Side-chain choices for an antibody against an Alicyclobacillus peptidase A2 domain

How can one binding surface suit both oily side chains, which favor burial, and acidic and backbone groups, which need water or hydrogen-bond partners? This site on a peptidase A2 domain-containing protein from Alicyclobacillus places them close together, and the binder facing them is an antibody Fv.

Target sequence: MSMAIYRGAIQNDTFYFAPLINGTRVHRMILDTGAFELTFTQKVANQLGLPNLGPIQVGGVGGTAQAYRSECEIEINGNRFPKTPCIVDPSFTEGSGLFGLRFFLENKIMLQLDPVKQTLTVSRA

Starting Fv: VH: EVQLVQSGAEVKKPGSSVKVSCKASGYSFIYSSIHWVRQAPGQGLEWIGEIIPVVNLIKYNQKFKDRATLTVDKSTSTAYMELSSLRSEDTAVYYCARNDLGGEYYGMVVWGQGTLVTVSS VL: DIQMTQSPSSVSASVGDRVTITCKASQSVSRYRAWYQQKPGKSPKLLIYKGGNLASGVPSRFSDSGSGTDFTLTISSLQPEDFATYFCQQSSFISWTFGGGTKVEIK

Predicted structure:
């Protein structure tokens, strides 16, 4: 199956990359293998035109925060993944958002991180 | 009952290698992340690395990246940590620990009982 | 490389005391932090994860507060079973790091 390489950056032990979402390169998305959901800041959600599909509570430093469910289309090397579930968290302001493991797990996508080259390779099983 | 059961204590000579096993029961192994942590006598905890079998991702503490190897055998739900070029300062209890993907724990929920590795000349 | 400085290294306390343990991270860890309890001869036990969530079965006298760089474990009323060593931990994408530990001893 097709393979893609994201050329990113590691800053302060955090890997940033730029996936293609709703036809837009979304720079400074954080790969977070401890997170499940794909999550966007409110600013990025507005730029992508993400719909509000209902509220959800999320936890944060200093208390709980109100977020909402949404969906988007992810494209990898011409392969489209429409109606990908995600979260919009107005209290989250780091980078553009968190890319959790749910998408990779549900689509059987394998990951290889090269911290020296600062690349993320994705491939289908 | 959810458990991680580790292999027994080992006595090793400097320069050799050790491979510690960690067998999981009671959960789907593939949907876990498995961590390895060591604790030298009278000392604190030191993270060695993490393996996430479902996405085939392995992370190492830079201190250990040239000597540690993390592997899994999915058919037996067993994780392995191999440490090579052993020195006396590698004498420690070695733990495996896990969290469930999607649980958002950002911490280690279940711990093995520990494996004492003694490195002496 | 995120360093975690934990203080104090030990504290002597009596049952019923309020005990506080502080961790300082060399960079912000945001919500990606946890606290563990370890008794002699036993494996560590997760107490608190993701910046304040209690693990299953952990009593409400344990709490986490603070910022992404300076955060505190509080035991509001120390019980006999709370005499143990406590560790903070951060979980960044690249590496996980523990604080040096705090031994809580009977006064």
């Amino acid at each position: 199956m097709s393979m893609a390489i994201y050329r990113g950056a590691i800053q302060n032990d955090t890997f940033y990359f730029a996936p293609l979402i709703n036809g837009t390169r979304v720079h400074r998305m954080i790969l977070d293998t401890g997170a499940f959901e794909l999550t966007f800041t409110q600013k990025v959600a507005n730029q992508l035109g993400l719909p509000n599909l209902g509220p959800i509570q999320v936890g944060g430093v200093g208390g709980t925060a109100q977020a909402y469910r949404s969906e988007c289309e992810i494209e990898i090397n011409g392969n489209r993944f429409p109606k990908t579930p995600c979260i919009v968290d107005p209290s989250f302001t780091e980078g553009s958002g968190l890319f959790g493991l749910r998408f990779f797990l549900e689509n059987k996508i394998m990951l290889q991180l090269d911290p020296v080259k600062q690349t993320l390779t994705v491939s289908r099983a | 009952e959810v458990q991680l059961v580790q292999s027994g204590a080992e006595v090793k000579k400097p320069g050799s290698s050790v491979k510690v096993s960690c067998k999981a029961s009671g959960y789907s192994f593939i949907y876990s992340s498995i961590h390895w942590v060591r604790q030298a006598p009278g000392q604190g905890l030191e993270w060695i690395g993490e393996i996430i079998p479902v996405v085939n991702l392995i992370k190492y503490n830079q201190k250990f990246k040239d000597r540690a190897t993390l592997t899994v055998d999915k058919s037996t739900s067993t994780a392995y940590m191999e440490l090579s070029s052993l020195r006396s300062e590698d004498t420690a209890v070695y733990y495996c620990a896990r969290n469930d993907l999607g649980g958002e724990y950002y911490g280690m929920v279940v711990w093995g009982q520990g494996t004492l590795v003694t490195v002496s000349s | 490389d995120i360093q975690m400085t934990q203080s104090p290294s030990s504290v002597s306390a009596s049952v019923g005391d309020r005990v506080t343990i502080t961790c300082k991270a060399s960079q912000s860890v945001s919500r990606y932090r946890a606290w563990y309890q370890q008794k002699p001869g036993k494996s560590p036990k997760l107490l608190i994860y993701k910046g304040g969530n209690l693990a299953s079965g952990v009593p409400s006298r344990f709490s986490d507060s603070g910022s992404g760089t300076d955060f505190t474990l509080t035991i509001s009323s120390l019980q006999p079973e709370d005499f143990a060593t406590y560790f903070c931990q951060q979980s960044s994408f690249i590496s996980w790091t523990f604080g040096g530990g705090t031994k809580v001893e009977i006064k």

All structures and binding changes here are computed rather than measured, with each outcome reflecting how a structure prediction model scores the interface. Each variant is built on and compared with the reference, the best design so far. Binder residues are marked heavy or light and numbered sequentially along each chain, not by an antibody scheme.

1. What does heavy G102S + light S92D do to the starting design? Prediction: The pair is expected to reduce affinity. In the reference, heavy G102 in CDR-H3 grazes target F36, and light S92 in CDR-L3 hydrogen-bonds to target D13. A new carboxylate might repel that aspartate, but the variant has no reliable pose and neither swap is isolated.

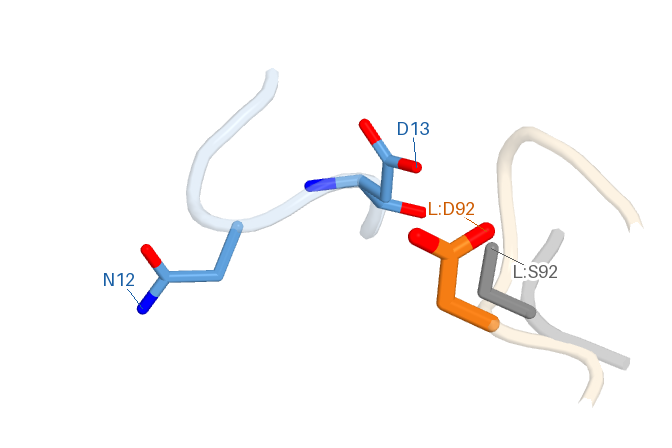
Light S92D is laid onto the reference pose near target N12 and D13, with the old side chain gray, the new one orange and target residues blue. Here and below, any dashes link polar atoms that lie close in one sampled model; the text counts only contacts that most of the models share.

2. How does heavy G102H fare alone? Prediction: It is inferior by the score. The model cannot place this variant with confidence. An imidazole ring may fit poorly where glycine only brushes target F36, or the loop may miss glycine's flexibility.

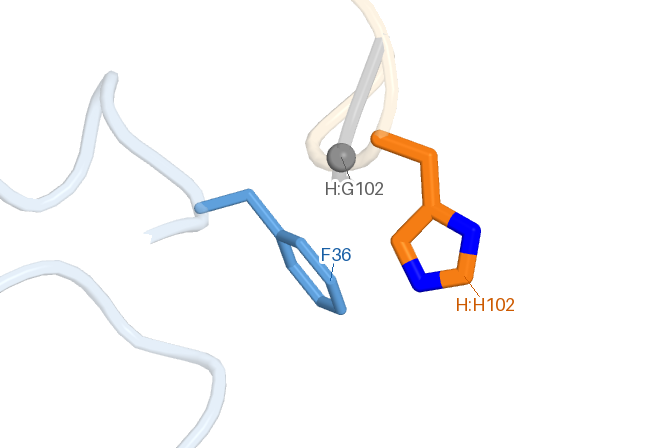
Heavy G102H is shown beside target F36.

3. What follows from heavy L57H in CDR-H2? Prediction: Modelled binding is weaker. Leucine rests against target T33, and the more polar, flat histidine plausibly matches that surface less well, although its own contacts are uncertain.

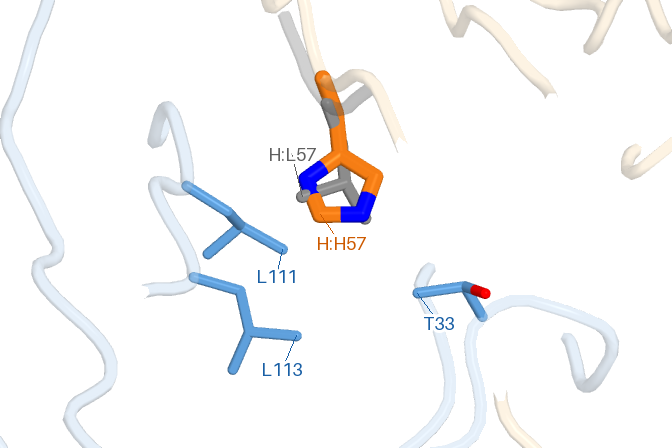
Heavy L57H is overlaid on the reference pose near target T33, L111 and L113.

4. How does light I94T in CDR-L3 compare? Prediction: This swap is expected to reduce affinity. Isoleucine lies against target I10 and D13 and shares a backbone hydrogen bond with the latter. No dependable pose emerges for threonine, which keeps the branching but may offer too little nonpolar surface.

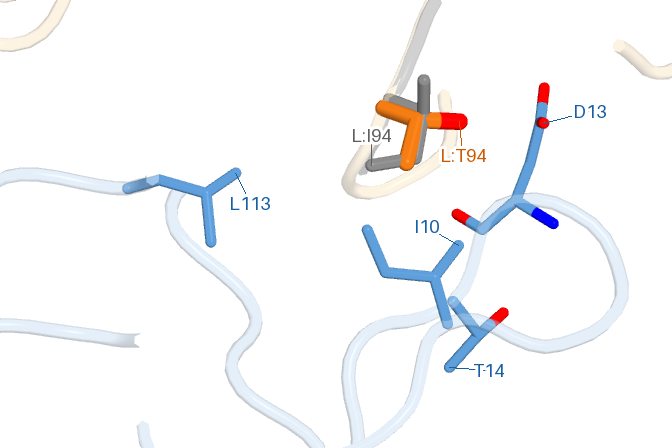
Light I94T is laid onto the reference pose near target I10, D13 and L113.

5. What is the effect of light S92Y? Prediction: Computed binding is weaker. Serine hydrogen-bonds to target D13. Tyrosine also has a hydroxyl, but carries it much farther from the backbone and may overshoot that partner. The variant's pose is too uncertain to confirm this.

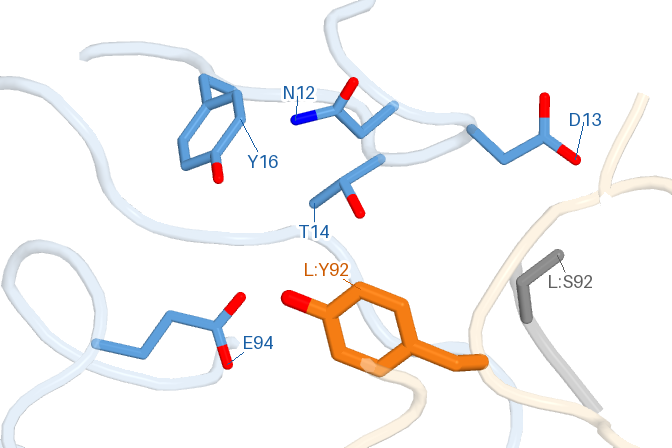
Light S92Y is superimposed on the reference pose near target N12, D13 and Y16.

6. Where does light Q27L + light I94N rank? Prediction: By the score, it is inferior to the reference. Light Q27 in CDR-L1 touches target N12, while light I94 meets target I10 and D13. Either swap could introduce a polarity mismatch, but they come together and give no trustworthy structure.

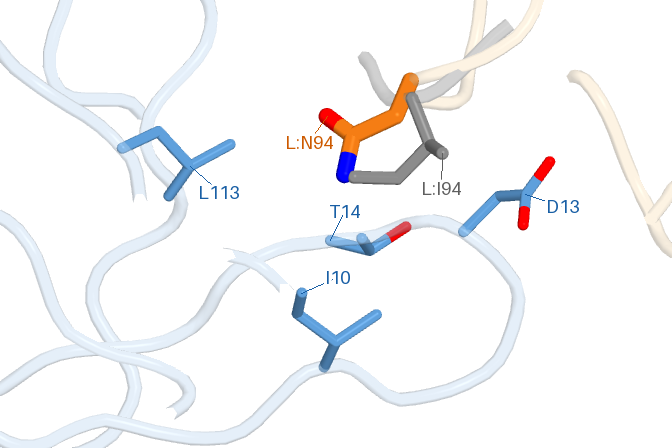
Light I94N is overlaid on the reference pose near target I10, D13 and L113.

7. What about heavy G102F + heavy Y106L, both in CDR-H3? Prediction: Together they are expected to reduce affinity. One adds a ring near target F36, and the other removes a ring lying against target D32 and G34. The new contacts are unresolved, as is each swap's share of the loss.

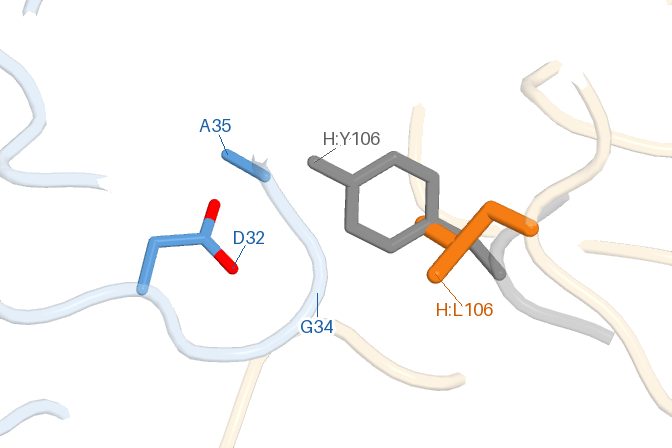
Heavy Y106L is laid onto the reference pose near target D32, G34 and A35.

8. How does light S30R + light I94E perform? Prediction: Binding is weaker in the model. Light S30 in CDR-L1 has no consistent target partner, whereas light I94 contacts target I10 and D13. Glutamate would seem ill suited to both a hydrocarbon and an acid, though without a settled pose the arginine cannot be ruled out.

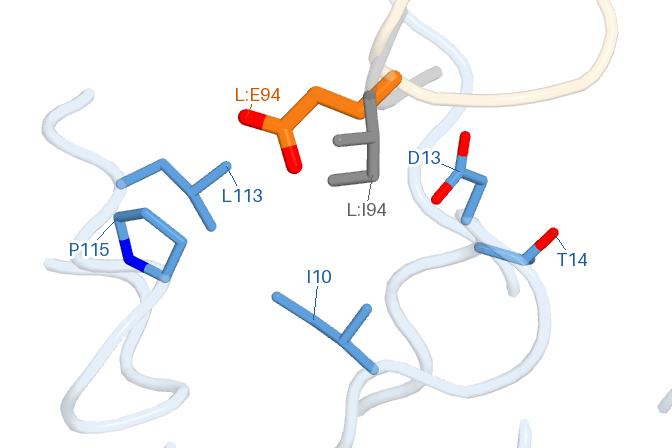
Light I94E is superimposed on the reference pose near target I10, D13 and P115.

9. What comes of heavy L57W + heavy E104D? Prediction: The variant is inferior by the score, leaving the starting design as the reference. Tryptophan could crowd target T33, where leucine sits, while aspartate shortens a CDR-H3 side chain that only skims target G34. The model offers no firm arrangement to distinguish these effects.

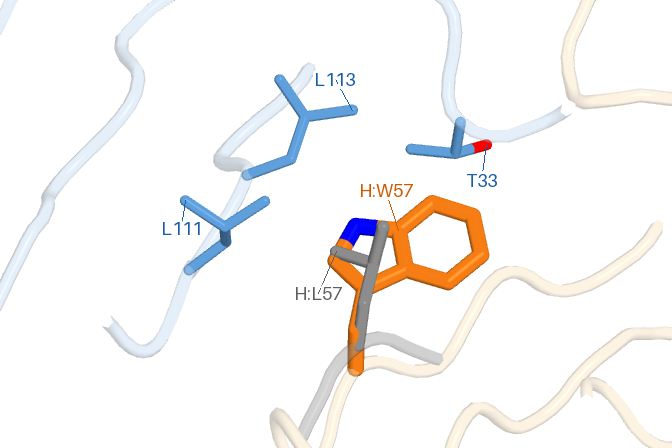
Heavy L57W is overlaid on the reference pose near target T33, L111 and L113.

10. How does heavy V55I + heavy G102R compare? Prediction: The pair is expected to enhance affinity, and this variant becomes the reference. In CDR-H2, valine touches target L111 and forms a backbone hydrogen bond with it. Isoleucine keeps both interactions and also reaches target I109 and the helical L101, F104 and L105, suggesting that its extra carbon fills a hydrophobic patch. Arginine lies against target F36, which glycine scarcely reaches. Elsewhere, heavy Y31 gains contact with target F36, light Q27 and K50 hydrogen-bond to the backbone of target N12 and G34 respectively, and light I94 loses target I10. Neither swap can take sole credit.

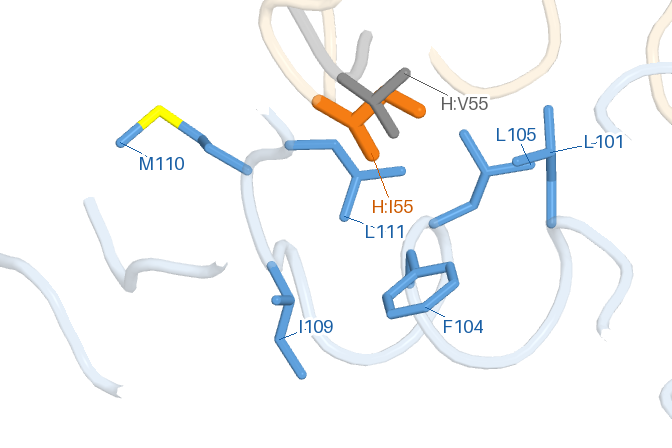
Heavy V55I is shown among target L101, F104, L105, I109 and L111.

11. What does heavy Y31F in CDR-H1 do? Prediction: Modelled binding is weaker. Tyrosine contacts target F36, L105 and E106 and hydrogen-bonds to that glutamate. Phenylalanine lacks only the hydroxyl, so losing this bond is a likely cause, although the variant's placement is uncertain.

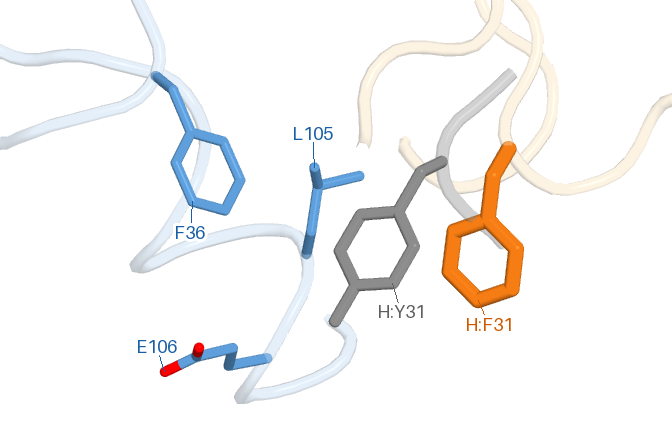
Heavy Y31F appears with target F36, L105 and E106.

12. Where does heavy R102F rank? Prediction: It is far inferior by the score. Arginine sits against target F36, while phenylalanine yields no reliable pose. A flexible, positively charged side chain may suit that aromatic surface better than a second rigid ring.

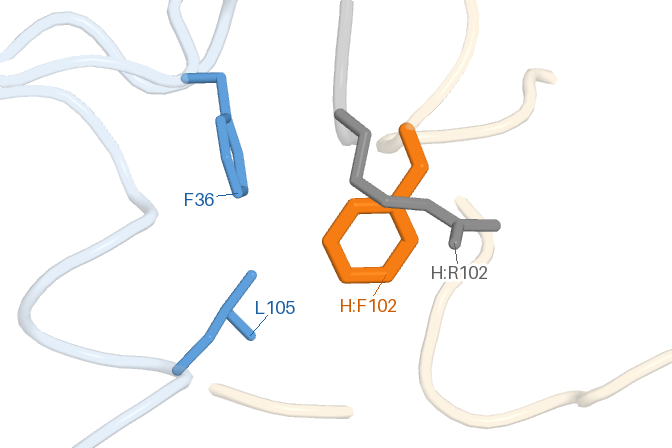
Heavy R102F is shown near target F36 and L105.

13. What follows from heavy Y106T? Prediction: Expected affinity is about the same, and the reference stays. Tyrosine touches target G34, whereas threonine finds no lasting partner. Heavy Y31 also loses target L105, and light K50 loses its hydrogen bond to target G34. These contacts appear to contribute little here.

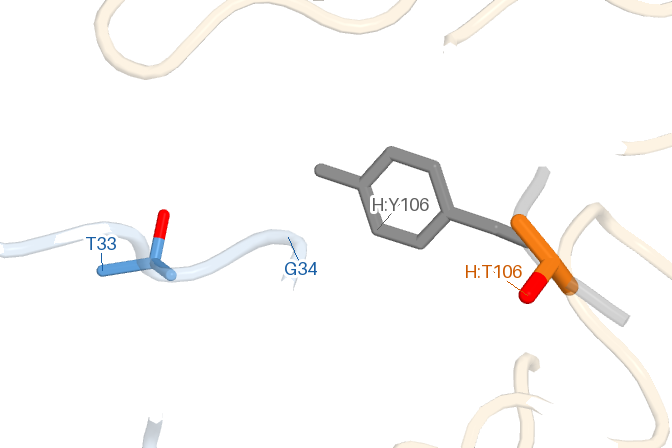
Heavy Y106T appears beside target T33 and G34.

14. How does heavy Y31L fare? Prediction: Computed binding is far weaker. Leucine supplies neither tyrosine's ring against target F36 nor its hydrogen bond to target E106. Its pose is unresolved, but the steeper loss than with phenylalanine suggests that the ring matters as well as the hydroxyl.

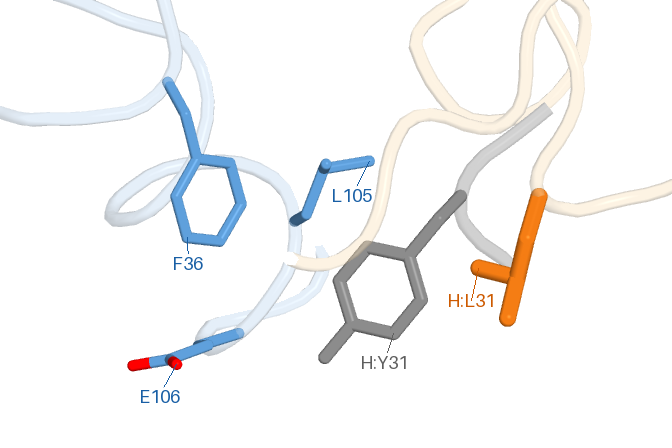
Heavy Y31L is shown with target F36, L105 and E106.

15. What is the effect of light I94L? Prediction: It is expected to enhance affinity greatly and is carried forward. In the reference, isoleucine rests only on target D13, while leucine also reaches target I10 and P115. Moving the branch one carbon outward probably fits these nonpolar neighbors better. Heavy E104 also gains contact with target A35 and F36, including a hydrogen bond to the latter's backbone. The improvement comes despite lost packing between heavy Y31 and target L105, heavy L101 and target L101, and light Q27 and target N12.

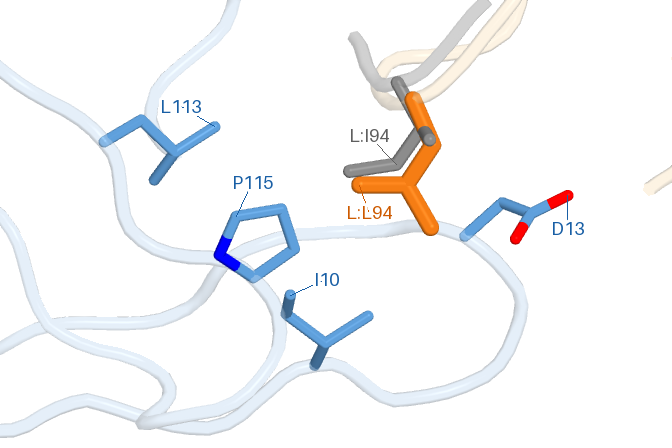
Light I94L appears among target I10, D13, L113 and P115.

16. What comes of heavy V54G + light F93L? Prediction: The variant is superior by the score and becomes the reference. In CDR-H2, valine presses against target L105, whereas glycine merely brushes target L105 and M110. In CDR-L3, leucine keeps phenylalanine's partners, target F15, L31, T33 and L113. Heavy I52 and heavy L101 both gain target L101, while heavy I55 loses target I109 and heavy L101 loses target L105. Smaller side chains may let the loops settle differently, but the two effects cannot be separated.

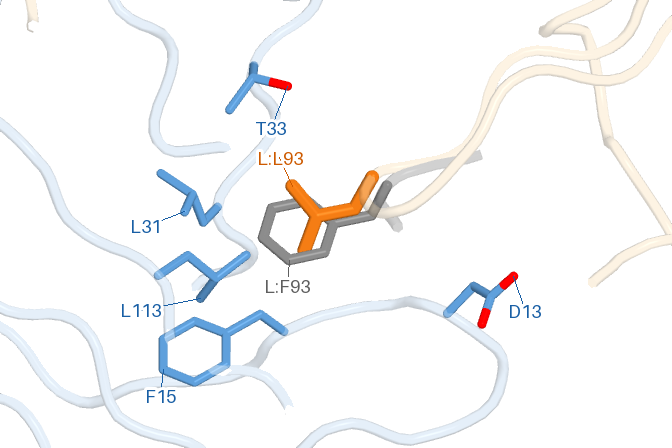
Light F93L is shown among target F15, L31, T33 and L113.

17. How does heavy G54A perform? Prediction: Modelled binding is essentially unchanged, so glycine stays. Both residues only graze target L105 and M110. Heavy I55 regains target I109 and heavy L101 regains target L105, while heavy I52 loses target L101 and heavy N56 loses target M110. These shifts may simply balance.

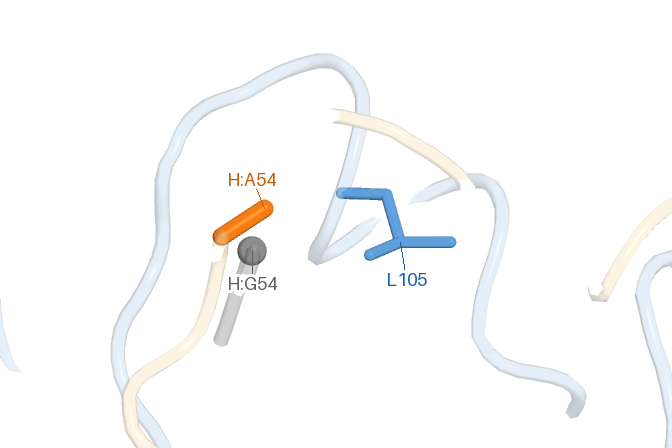
Heavy G54A appears beside target L105.

The best design overall is variant 16, which carries heavy V54G + V55I + G102R and light F93L + I94L. Its interface is modelled with confidence, and its predicted binding is far stronger than that of the starting design.

Final Fv: VH: EVQLVQSGAEVKKPGSSVKVSCKASGYSFIYSSIHWVRQAPGQGLEWIGEIIPGINLIKYNQKFKDRATLTVDKSTSTAYMELSSLRSEDTAVYYCARNDLRGEYYGMVVWGQGTLVTVSS VL: DIQMTQSPSSVSASVGDRVTITCKASQSVSRYRAWYQQKPGKSPKLLIYKGGNLASGVPSRFSDSGSGTDFTLTISSLQPEDFATYFCQQSSLLSWTFGGGTKVEIK

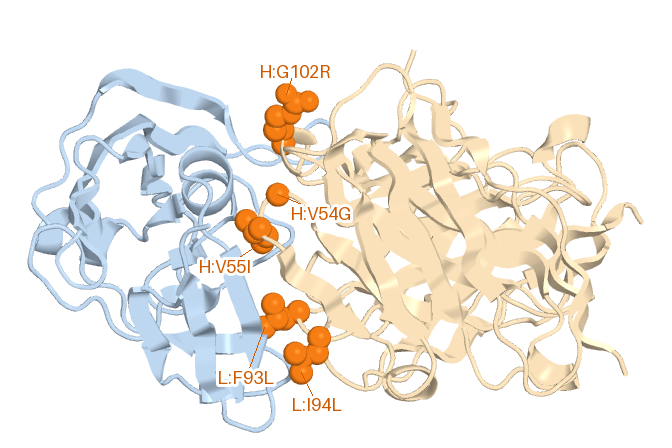
The final complex shows the target in pale blue and the binder in pale orange, with side chains that differ from the start as orange spheres.

What does this target want from a binder? The predictions favor aliphatic side chains on its hydrophobic patches. Leucine at light 94, against target P115, is the clearest case. Heavy I55 covers target L101, F104, L105 and L111, and light L93 covers target F15, L31 and L113, though both arrive in paired swaps. Heavy L57 suits target T33 and L111, and either glycine or alanine serves at heavy 54.

Around these patches, the predictions favor tyrosine at heavy 31 for target F36 and E106, arginine at heavy 102 beside target F36, and a small hydrogen-bond donor, serine, at light 92 for target D13. Heavy K59 and E104 add modelled hydrogen bonds, while heavy 106 tolerates threonine. The predictions argue against polar residues at light 94, rings at heavy 57 or 102, bulk and possibly negative charge at light 92, and removing the hydroxyl or ring of heavy Y31.